# Nanobody mutations against an HNH domain-containing protein

The target is an HNH domain-containing protein from Nostocales.

Target sequence: MLTKKICIEYYGINCYVCGFNFEKFYGEIGQGFTHIHHLISLSQINQEYEVYPVQDLRPVCPNCHAMIHRKNPPYTIEQIKNILE

Starting nanobody, numbered sequentially: QVQLVESGGGVVQPGRSLRLSCAASGSIRRIYSMGWYRQAPGKQRELVASIYKIFGYTNYADSVKGRFTISRDNSKNTMYLQMNSLKPEDTAVYYCYAEKMNYDDDEPLTFEDYWGQGTQVTVSS

A model of the two together, with the target as the first chain:
Amino acid sequence: MLTKKICIEYYGINCYVCGFNFEKFYGEIGQGFTHIHHLISLSQINQEYEVYPVQDLRPVCPNCHAMIHRKNPPYTIEQIKNILE
Amino acid sequence: QVQLVESGGGVVQPGRSLRLSCAASGSIRRIYSMGWYRQAPGKQRELVASIYKIFGYTNYADSVKGRFTISRDNSKNTMYLQMNSLKPEDTAVYYCYAEKMNYDDDEPLTFEDYWGQGTQVTVSS
């Protein structure tokens, strides 16, 4: 909850991959809506880990979020951006 | 930087169609959306239609919905506006615009807007 809020306050609400903004497209029902992607997969960490909301998190739309996880380990943000070029 | 060049404007009779084109060139990576604004004499510039690069989502002004269709050819970096059932009220200078998303790792996104020079559409009574 707090880490998601800090991430959004720092990076903004637009999808970090494709720029999509839910409020601009859907109006009021899209306000504040985004997914949060962990840059380091928590399932791949076998030890105690503290999440840093600016370093470790990025806001992404559900579509880009799903595409990031089409393989294991997930695509990096840069890899997905390059595919979309 | 990004250069936008419109074409396809002209003079047509009410009820006819026109197709506008907007070719983008230059540093066009990370353009995440494109669209059309129009400005009639004595009026403020207004959004007509927009399209997102990813997934092709579109948005239309109420006054053109059902008559205008925006589309994009990613291989040619060109956007189109098909304008059907034209009315005298559609007379305006039409401007292509693009929104470019800029980023550095670990930094917030920044956004830049680019505009074309405009193309005149006149629907004669």

All structures, and all judgments of whether a mutation raises, lowers or preserves binding, are computed rather than measured.

## Design 1: R30A/Y52L

Binder R30 in CDR1 forms a salt bridge with target E85, and Y52 in CDR2 rests against target F20. With R30A/Y52L, predicted association is disfavored relative to the starting baseline. No reliable complex emerges, and the two mutations' effects cannot be separated.

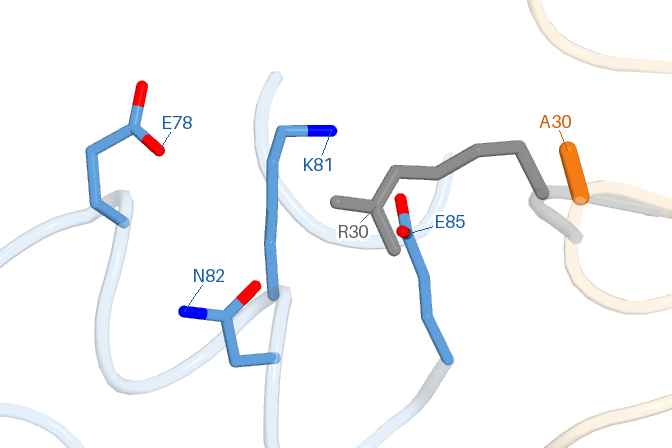
R30A near target E78, K81, N82 and E85, with the old side chain gray, the new one orange and target residues blue. In every panel, a dashed line is a polar contact in that particular model; only those that persist from model to model count as bonds in the text.

## Design 2: E107Y/P108M

In CDR3, E107 makes a backbone hydrogen bond to target Y16, and P108 touches target Y10. E107Y/P108M produces looser predicted binding than the baseline. Its placement is uncertain; losing proline's rigidity may unsettle the loop.

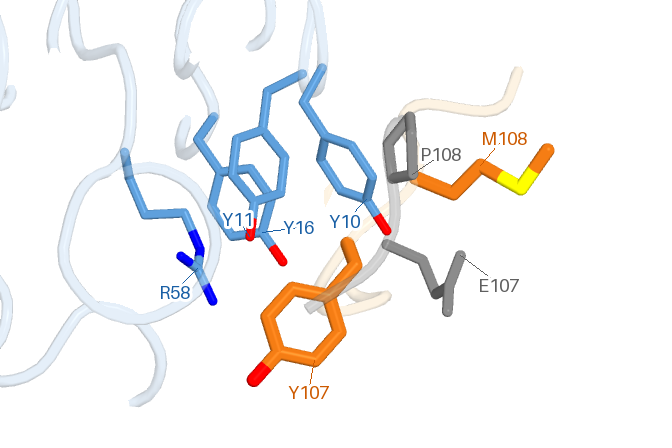
E107Y/P108M with target Y10, Y11, Y16 and R58.

## Design 3: M101A/Y103F/F111I

These CDR3 residues contact target C18, K81 and N14, respectively. The variant's predicted affinity is lower than the baseline's. No dependable pose is found, perhaps because three contacting side chains shrink together.

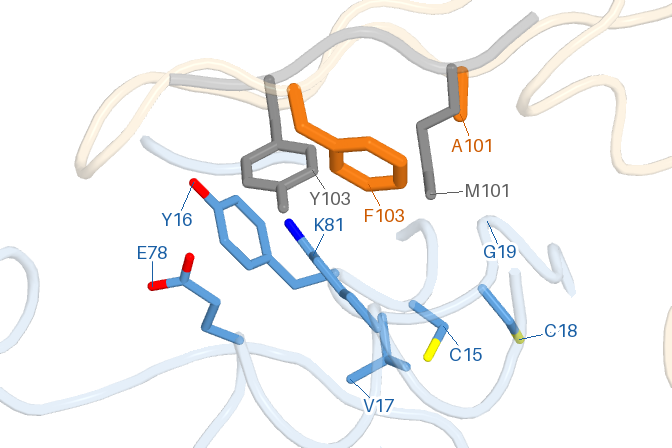
Y103F and M101A with target Y16, C18, G19, E78 and K81.

## Design 4: S33L

S33 in CDR1 has no lasting target contact. With S33L, binding is predicted to strengthen, and this becomes the baseline.

L33 makes no consistent contact either. However, binder R29 gains a hydrogen bond to target N82, binder F55 and M101 reach target C18 and G19, respectively, and binder D105 no longer sits near the like-charged target E78. Leucine may act indirectly by settling the loops.

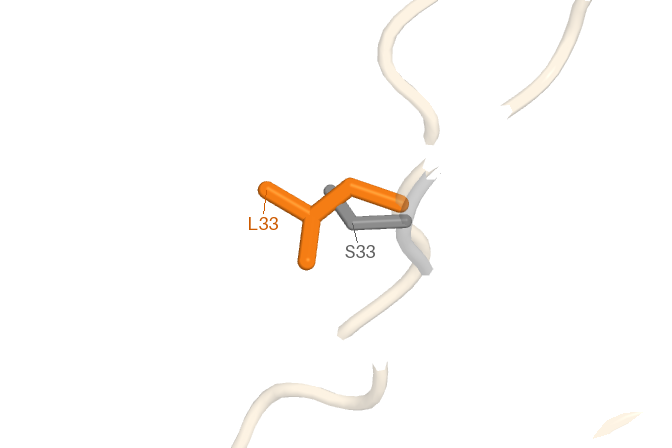
S33L, with no target residue close enough to be drawn.

## Design 5: D105P/E107K

In CDR3, D105 grazes target Y16, to which E107 makes a backbone hydrogen bond. Predicted binding after D105P/E107K: improved. Both mutations join the baseline.

P105 brushes target Y16 and E78, and K107 keeps the backbone bond. Binder Y103 gains a hydrogen bond to target E78, while binder D106 switches its backbone bond from target Y10 to Y16. Less negative charge near E78, or a stiffer loop, could be responsible.

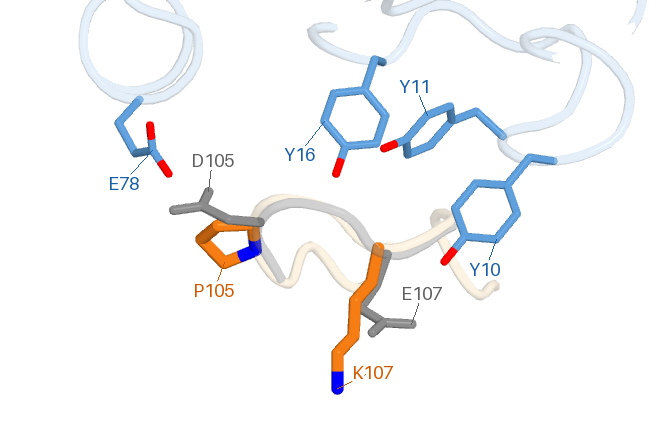
E107K and D105P with target Y10, Y11, Y16 and E78.

## Design 6: S50R/Y52A/Y57L

In CDR2, S50 has no regular partner, Y52 touches target F20, and Y57 lies against target F20 and F25 while hydrogen-bonding to N63. For S50R/Y52A/Y57L, predicted association is favored over the baseline, and all three carry forward.

R50 hydrogen-bonds to the target K24 backbone and lies along K24 and F25. A52 meets target F20 and F25, and L57 covers both plus Y26, although binder F55 loses target C18 and C64. Smaller nonpolar side chains plausibly let this aromatic patch sit closer, within arginine's reach.

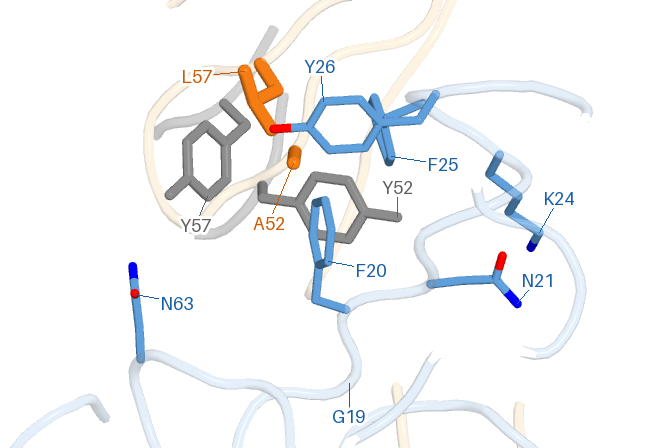
Y57L and Y52A with target F20, K24, F25, Y26 and N63.

## Design 7: L109W

L109 in CDR3 leans on target Y16. L109W produces much looser predicted binding than the baseline. The complex cannot be modelled reliably, suggesting that the bulky indole is hard to accommodate with the surrounding residues unchanged.

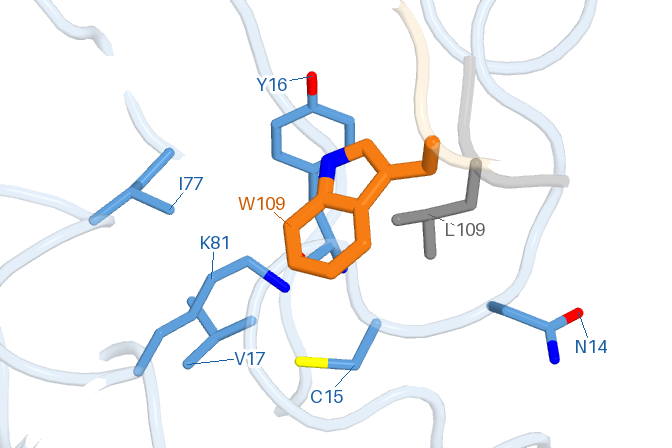
L109W, overlaid on the earlier design's pose, with target N14, C15, Y16 and V17.

## Design 8: L57Y/P105D/K107P

Binder L57 covers target F20, F25 and Y26, P105 skims target Y16 and E78, and K107 bonds to Y16 through backbone. The variant's predicted affinity is far below the baseline's. No trustworthy pose appears. Two earlier mutations are reversed, and proline removes a backbone NH at 107, so several causes are possible.

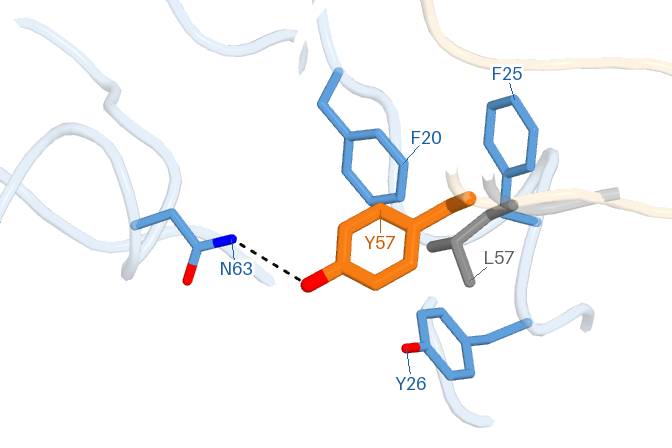
L57Y with target F20, F25, Y26 and N63.

## Design 9: Y32N

Y32 in CDR1 touches target G19 and hydrogen-bonds to target K24. With Y32N, binding is predicted to strengthen, giving a new baseline.

N32 stays against G19 and hydrogen-bonds to its backbone. Binder L33 now reaches target F25, while binder R29 loses some contact with target E85. Glycine leaves its backbone accessible, which probably suits a short polar partner.

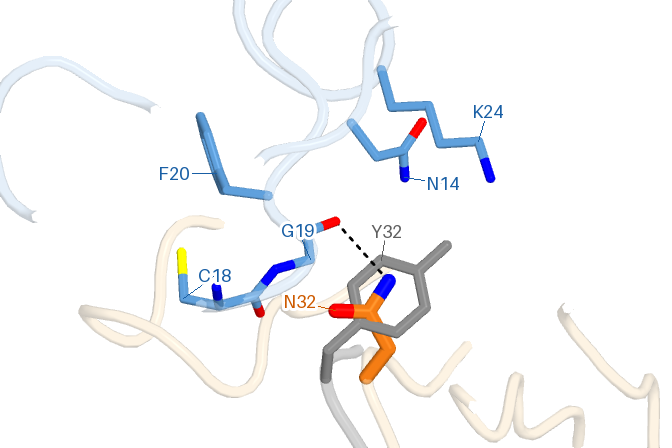
Y32N with target C18, G19, F20 and K24.

## Design 10: R50E/D106V

Binder R50 engages target K24 and F25, while D106 has a backbone bond to target Y16 and a salt bridge with target R58. Predicted binding after R50E/D106V: sharply reduced. The pose is unresolved. Glutamate cannot donate arginine's hydrogen bond, and valine cannot pair with R58; either loss may matter.

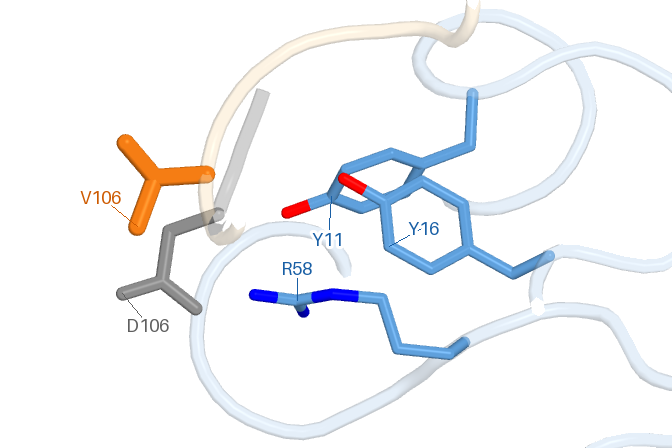
D106V with target Y11, Y16 and R58.

## Design 11: R30S/F55N/D104E

Binder R30 pairs with target E85, F55 touches target N63, and D104 makes a backbone bond to target Y16. For R30S/F55N/D104E, predicted association is favored, and this design becomes the baseline.

S30 gives up the salt bridge, E104 retains the backbone bond, and both N55 and binder I54 now contact target F20. A closer fit around F20 may outweigh the lost charge pair, though no mutation is isolated.

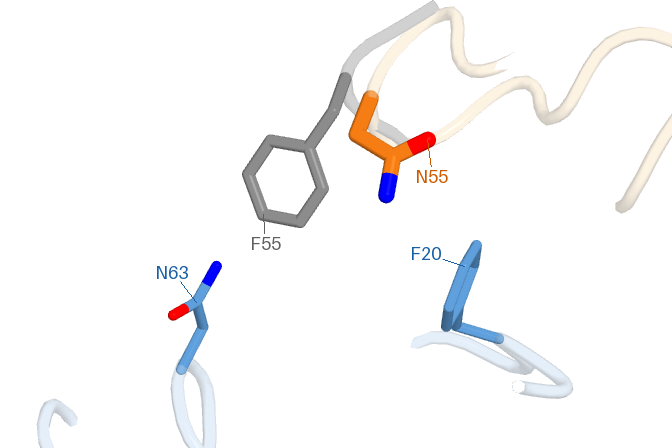
F55N with target F20 and N63.

## Design 12: I54Y/L109I/F111G

I54 in CDR2 contacts target C18, F20 and L84; L109 and F111 in CDR3 touch target Y16 and N14, respectively. I54Y/L109I/F111G produces much looser predicted binding than the baseline.

I109 retains Y16, but Y54 loses F20, G111 makes no persistent contact, and binder L57 loses target F25. Thinner packing at both loops is a likely cause.

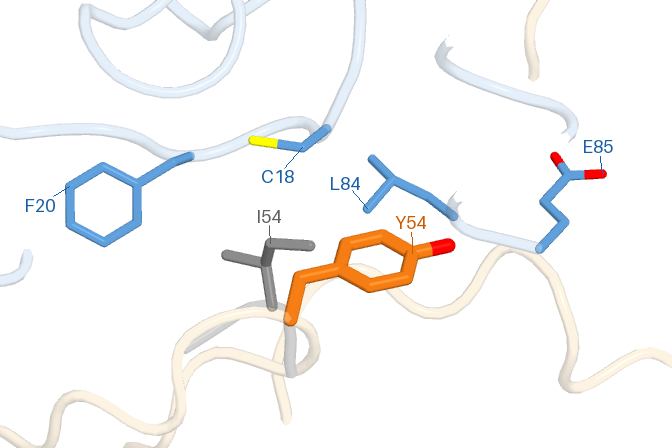
I54Y with target C18, F20, L84 and E85.

## Design 13: L33I/R50S/L57F

All three binder residues touch target F25; R50 also engages target K24, and L57 target F20 and Y26. The variant's predicted affinity is far lower than the baseline's. No credible complex forms, possibly because three partners of F25 change at once.

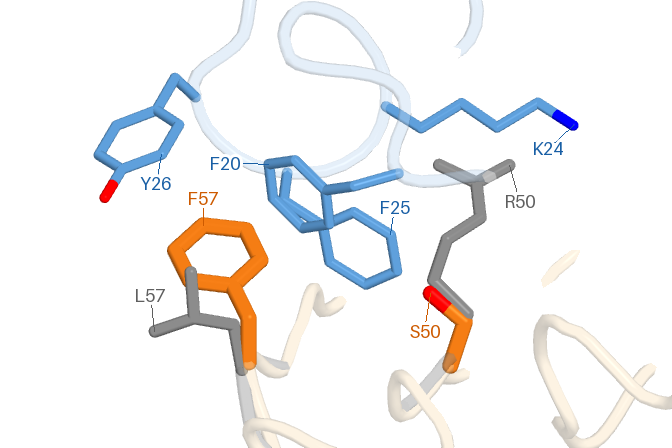
L57F and R50S, overlaid on the earlier design's pose, with target F20, K24, F25 and Y26.

## Design 14: N32L/N55V/L109W

Binder N32 bonds to the target G19 backbone, N55 touches target F20, and L109 touches target Y16. With N32L/N55V/L109W, binding is predicted to weaken relative to the baseline.

V55 keeps F20, and W109 finds room here, contacting Y16 and G19 and bonding to the target C15 backbone. But L32 only grazes target C18 and G19, and binder I54, Y103 and F111 lose target F20, I77 and N14, respectively. The new contacts apparently do not compensate.

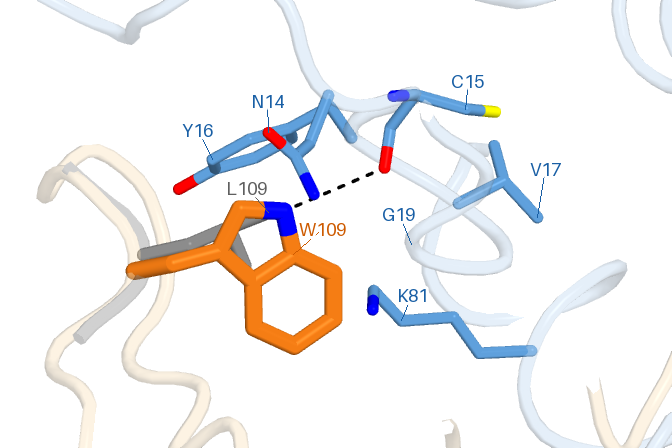
L109W with target N14, C15, Y16 and G19.

## Design 15: I54T

Binder I54 sits against target C18, F20 and L84. Predicted binding after I54T: about unchanged, so the baseline keeps isoleucine. T54 retains C18 and F20 but not L84, suggesting that the L84 contact is dispensable.

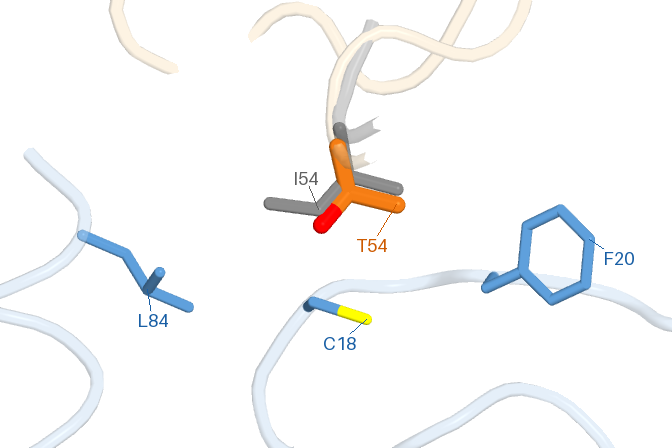
I54T with target C18, F20 and L84.

## Design 16: N32Y/A52Y/L57F

Binder N32 bonds to target G19, while A52 and L57 share target F20 and F25, with L57 also reaching Y26. For N32Y/A52Y/L57F, predicted association is strongly disfavored relative to the baseline.

The new rings keep most contacts, but the G19 hydrogen bond and Y26 contact disappear. Binder L33 and R50 lose F25, and I54 loses F20. The added bulk may hold neighboring residues away from the target.

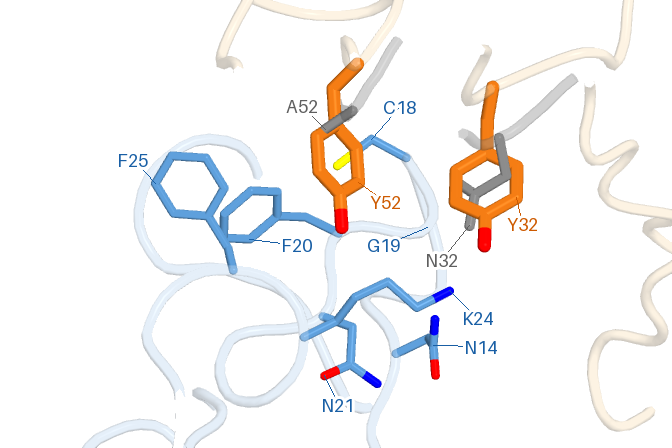
N32Y and A52Y with target G19, F20, K24 and F25.

## Design 17: A52T/D106E

Binder A52 touches target F20 and F25; D106 bonds to target Y16 and pairs with target R58. A52T/D106E produces looser predicted binding than the baseline.

T52 keeps both contacts. E106 makes backbone bonds to target Y10 and Y16 but loses the salt bridge, so charge alone seems insufficient. Binder N32 also loses its bond to target G19, and I54 loses target C18 and F20; either mutation could be responsible.

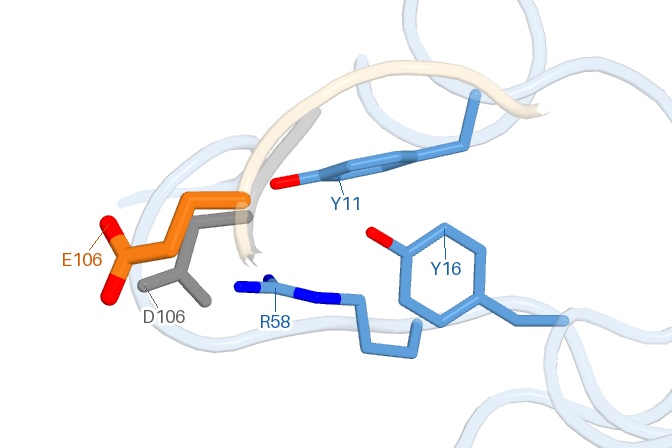
D106E with target Y11, Y16 and R58.

## Design 18: L57V

Binder L57 spans target F20, F25 and Y26. The L57V variant's predicted affinity is far below the baseline's. The binder shifts position, leaving V57 without a stable contact. Valine is probably too short to anchor it on the aromatic patch.

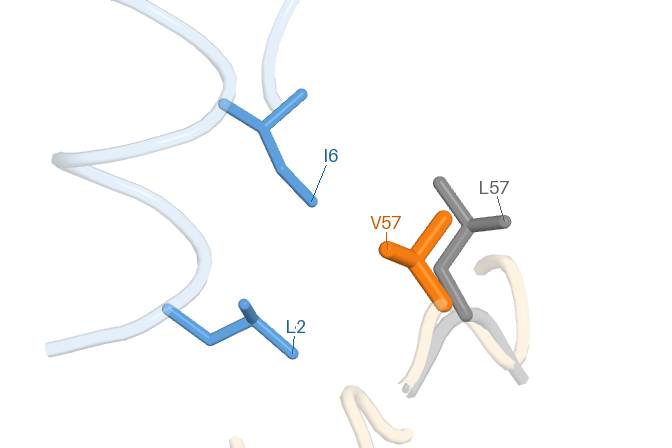
L57V, with the old binder overlaid on the new pose, near target L2 and I6.

## Design 19: A52Y/I54V/L57F

These CDR2 residues all touch target F20. A52 also meets target F25, I54 meets C18 and L84, and L57 meets F25 and Y26. With A52Y/I54V/L57F, binding is predicted to weaken relative to the baseline.

Y52 and binder N59 gain hydrogen bonds to the backbones of target N21 and F25, respectively. Yet V54 loses F20, F57 misses Y26, and binder L33, R50 and Y52 all lose F25. As in design 16, large rings appear to disrupt the surrounding packing.

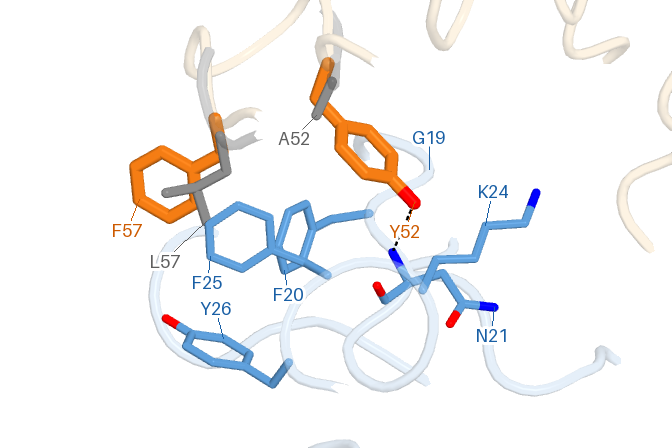
A52Y and L57F with target F20, N21, F25 and Y26.

## The resulting nanobody

Design 11 is the best overall, carrying R30S/Y32N/S33L/S50R/Y52A/F55N/Y57L/D104E/D105P/E107K. Its interface is modelled with confidence, and its predicted binding is far better than the starting nanobody's.

Final sequence: QVQLVESGGGVVQPGRSLRLSCAASGSIRSINLMGWYRQAPGKQRELVARIAKINGLTNYADSVKGRFTISRDNSKNTMYLQMNSLKPEDTAVYYCYAEKMNYEPDKPLTFEDYWGQGTQVTVSS

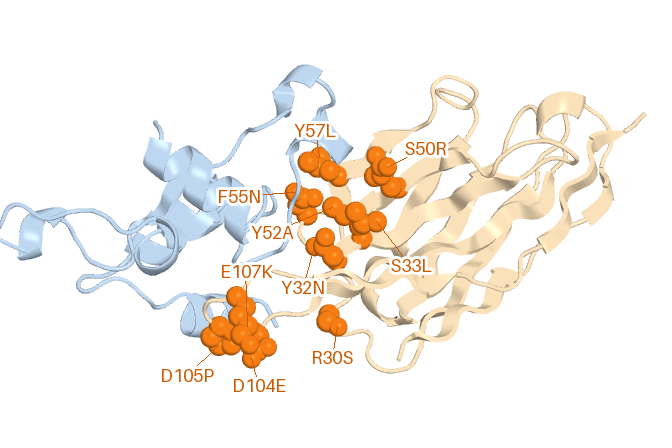
The final complex, with the target pale blue, the binder pale orange and side chains that differ from the start as orange spheres.

## What the predictions favor

At the target's F20/F25/Y26 patch, the predictions favor leucine at binder position 57, alongside small A52, N55 and a long hydrogen-bond donor, R50, reaching the target K24 backbone. Binder L33 adds contact with F25, and position 54 accepts isoleucine or threonine against target C18 and F20. Short, polar N32 suits the target G19 backbone.

In CDR3, the favored design makes backbone hydrogen bonds to target Y16 from positions 104, 106 and 107, with the less acidic P105/K107 combination. It retains nonpolar M101, P108, L109 and F111, plus Y103 bonding to target E78. Binder D106, E99 and R29 form salt bridges with target R58, K24 and E85, respectively.

The clearest changes to avoid are valine at 57, tryptophan at 109 and a return to tyrosine at 32. Aromatic rings at 52 and 57, and replacements of R50 or D106, also fare worse in the predictions, though only combinations were tested.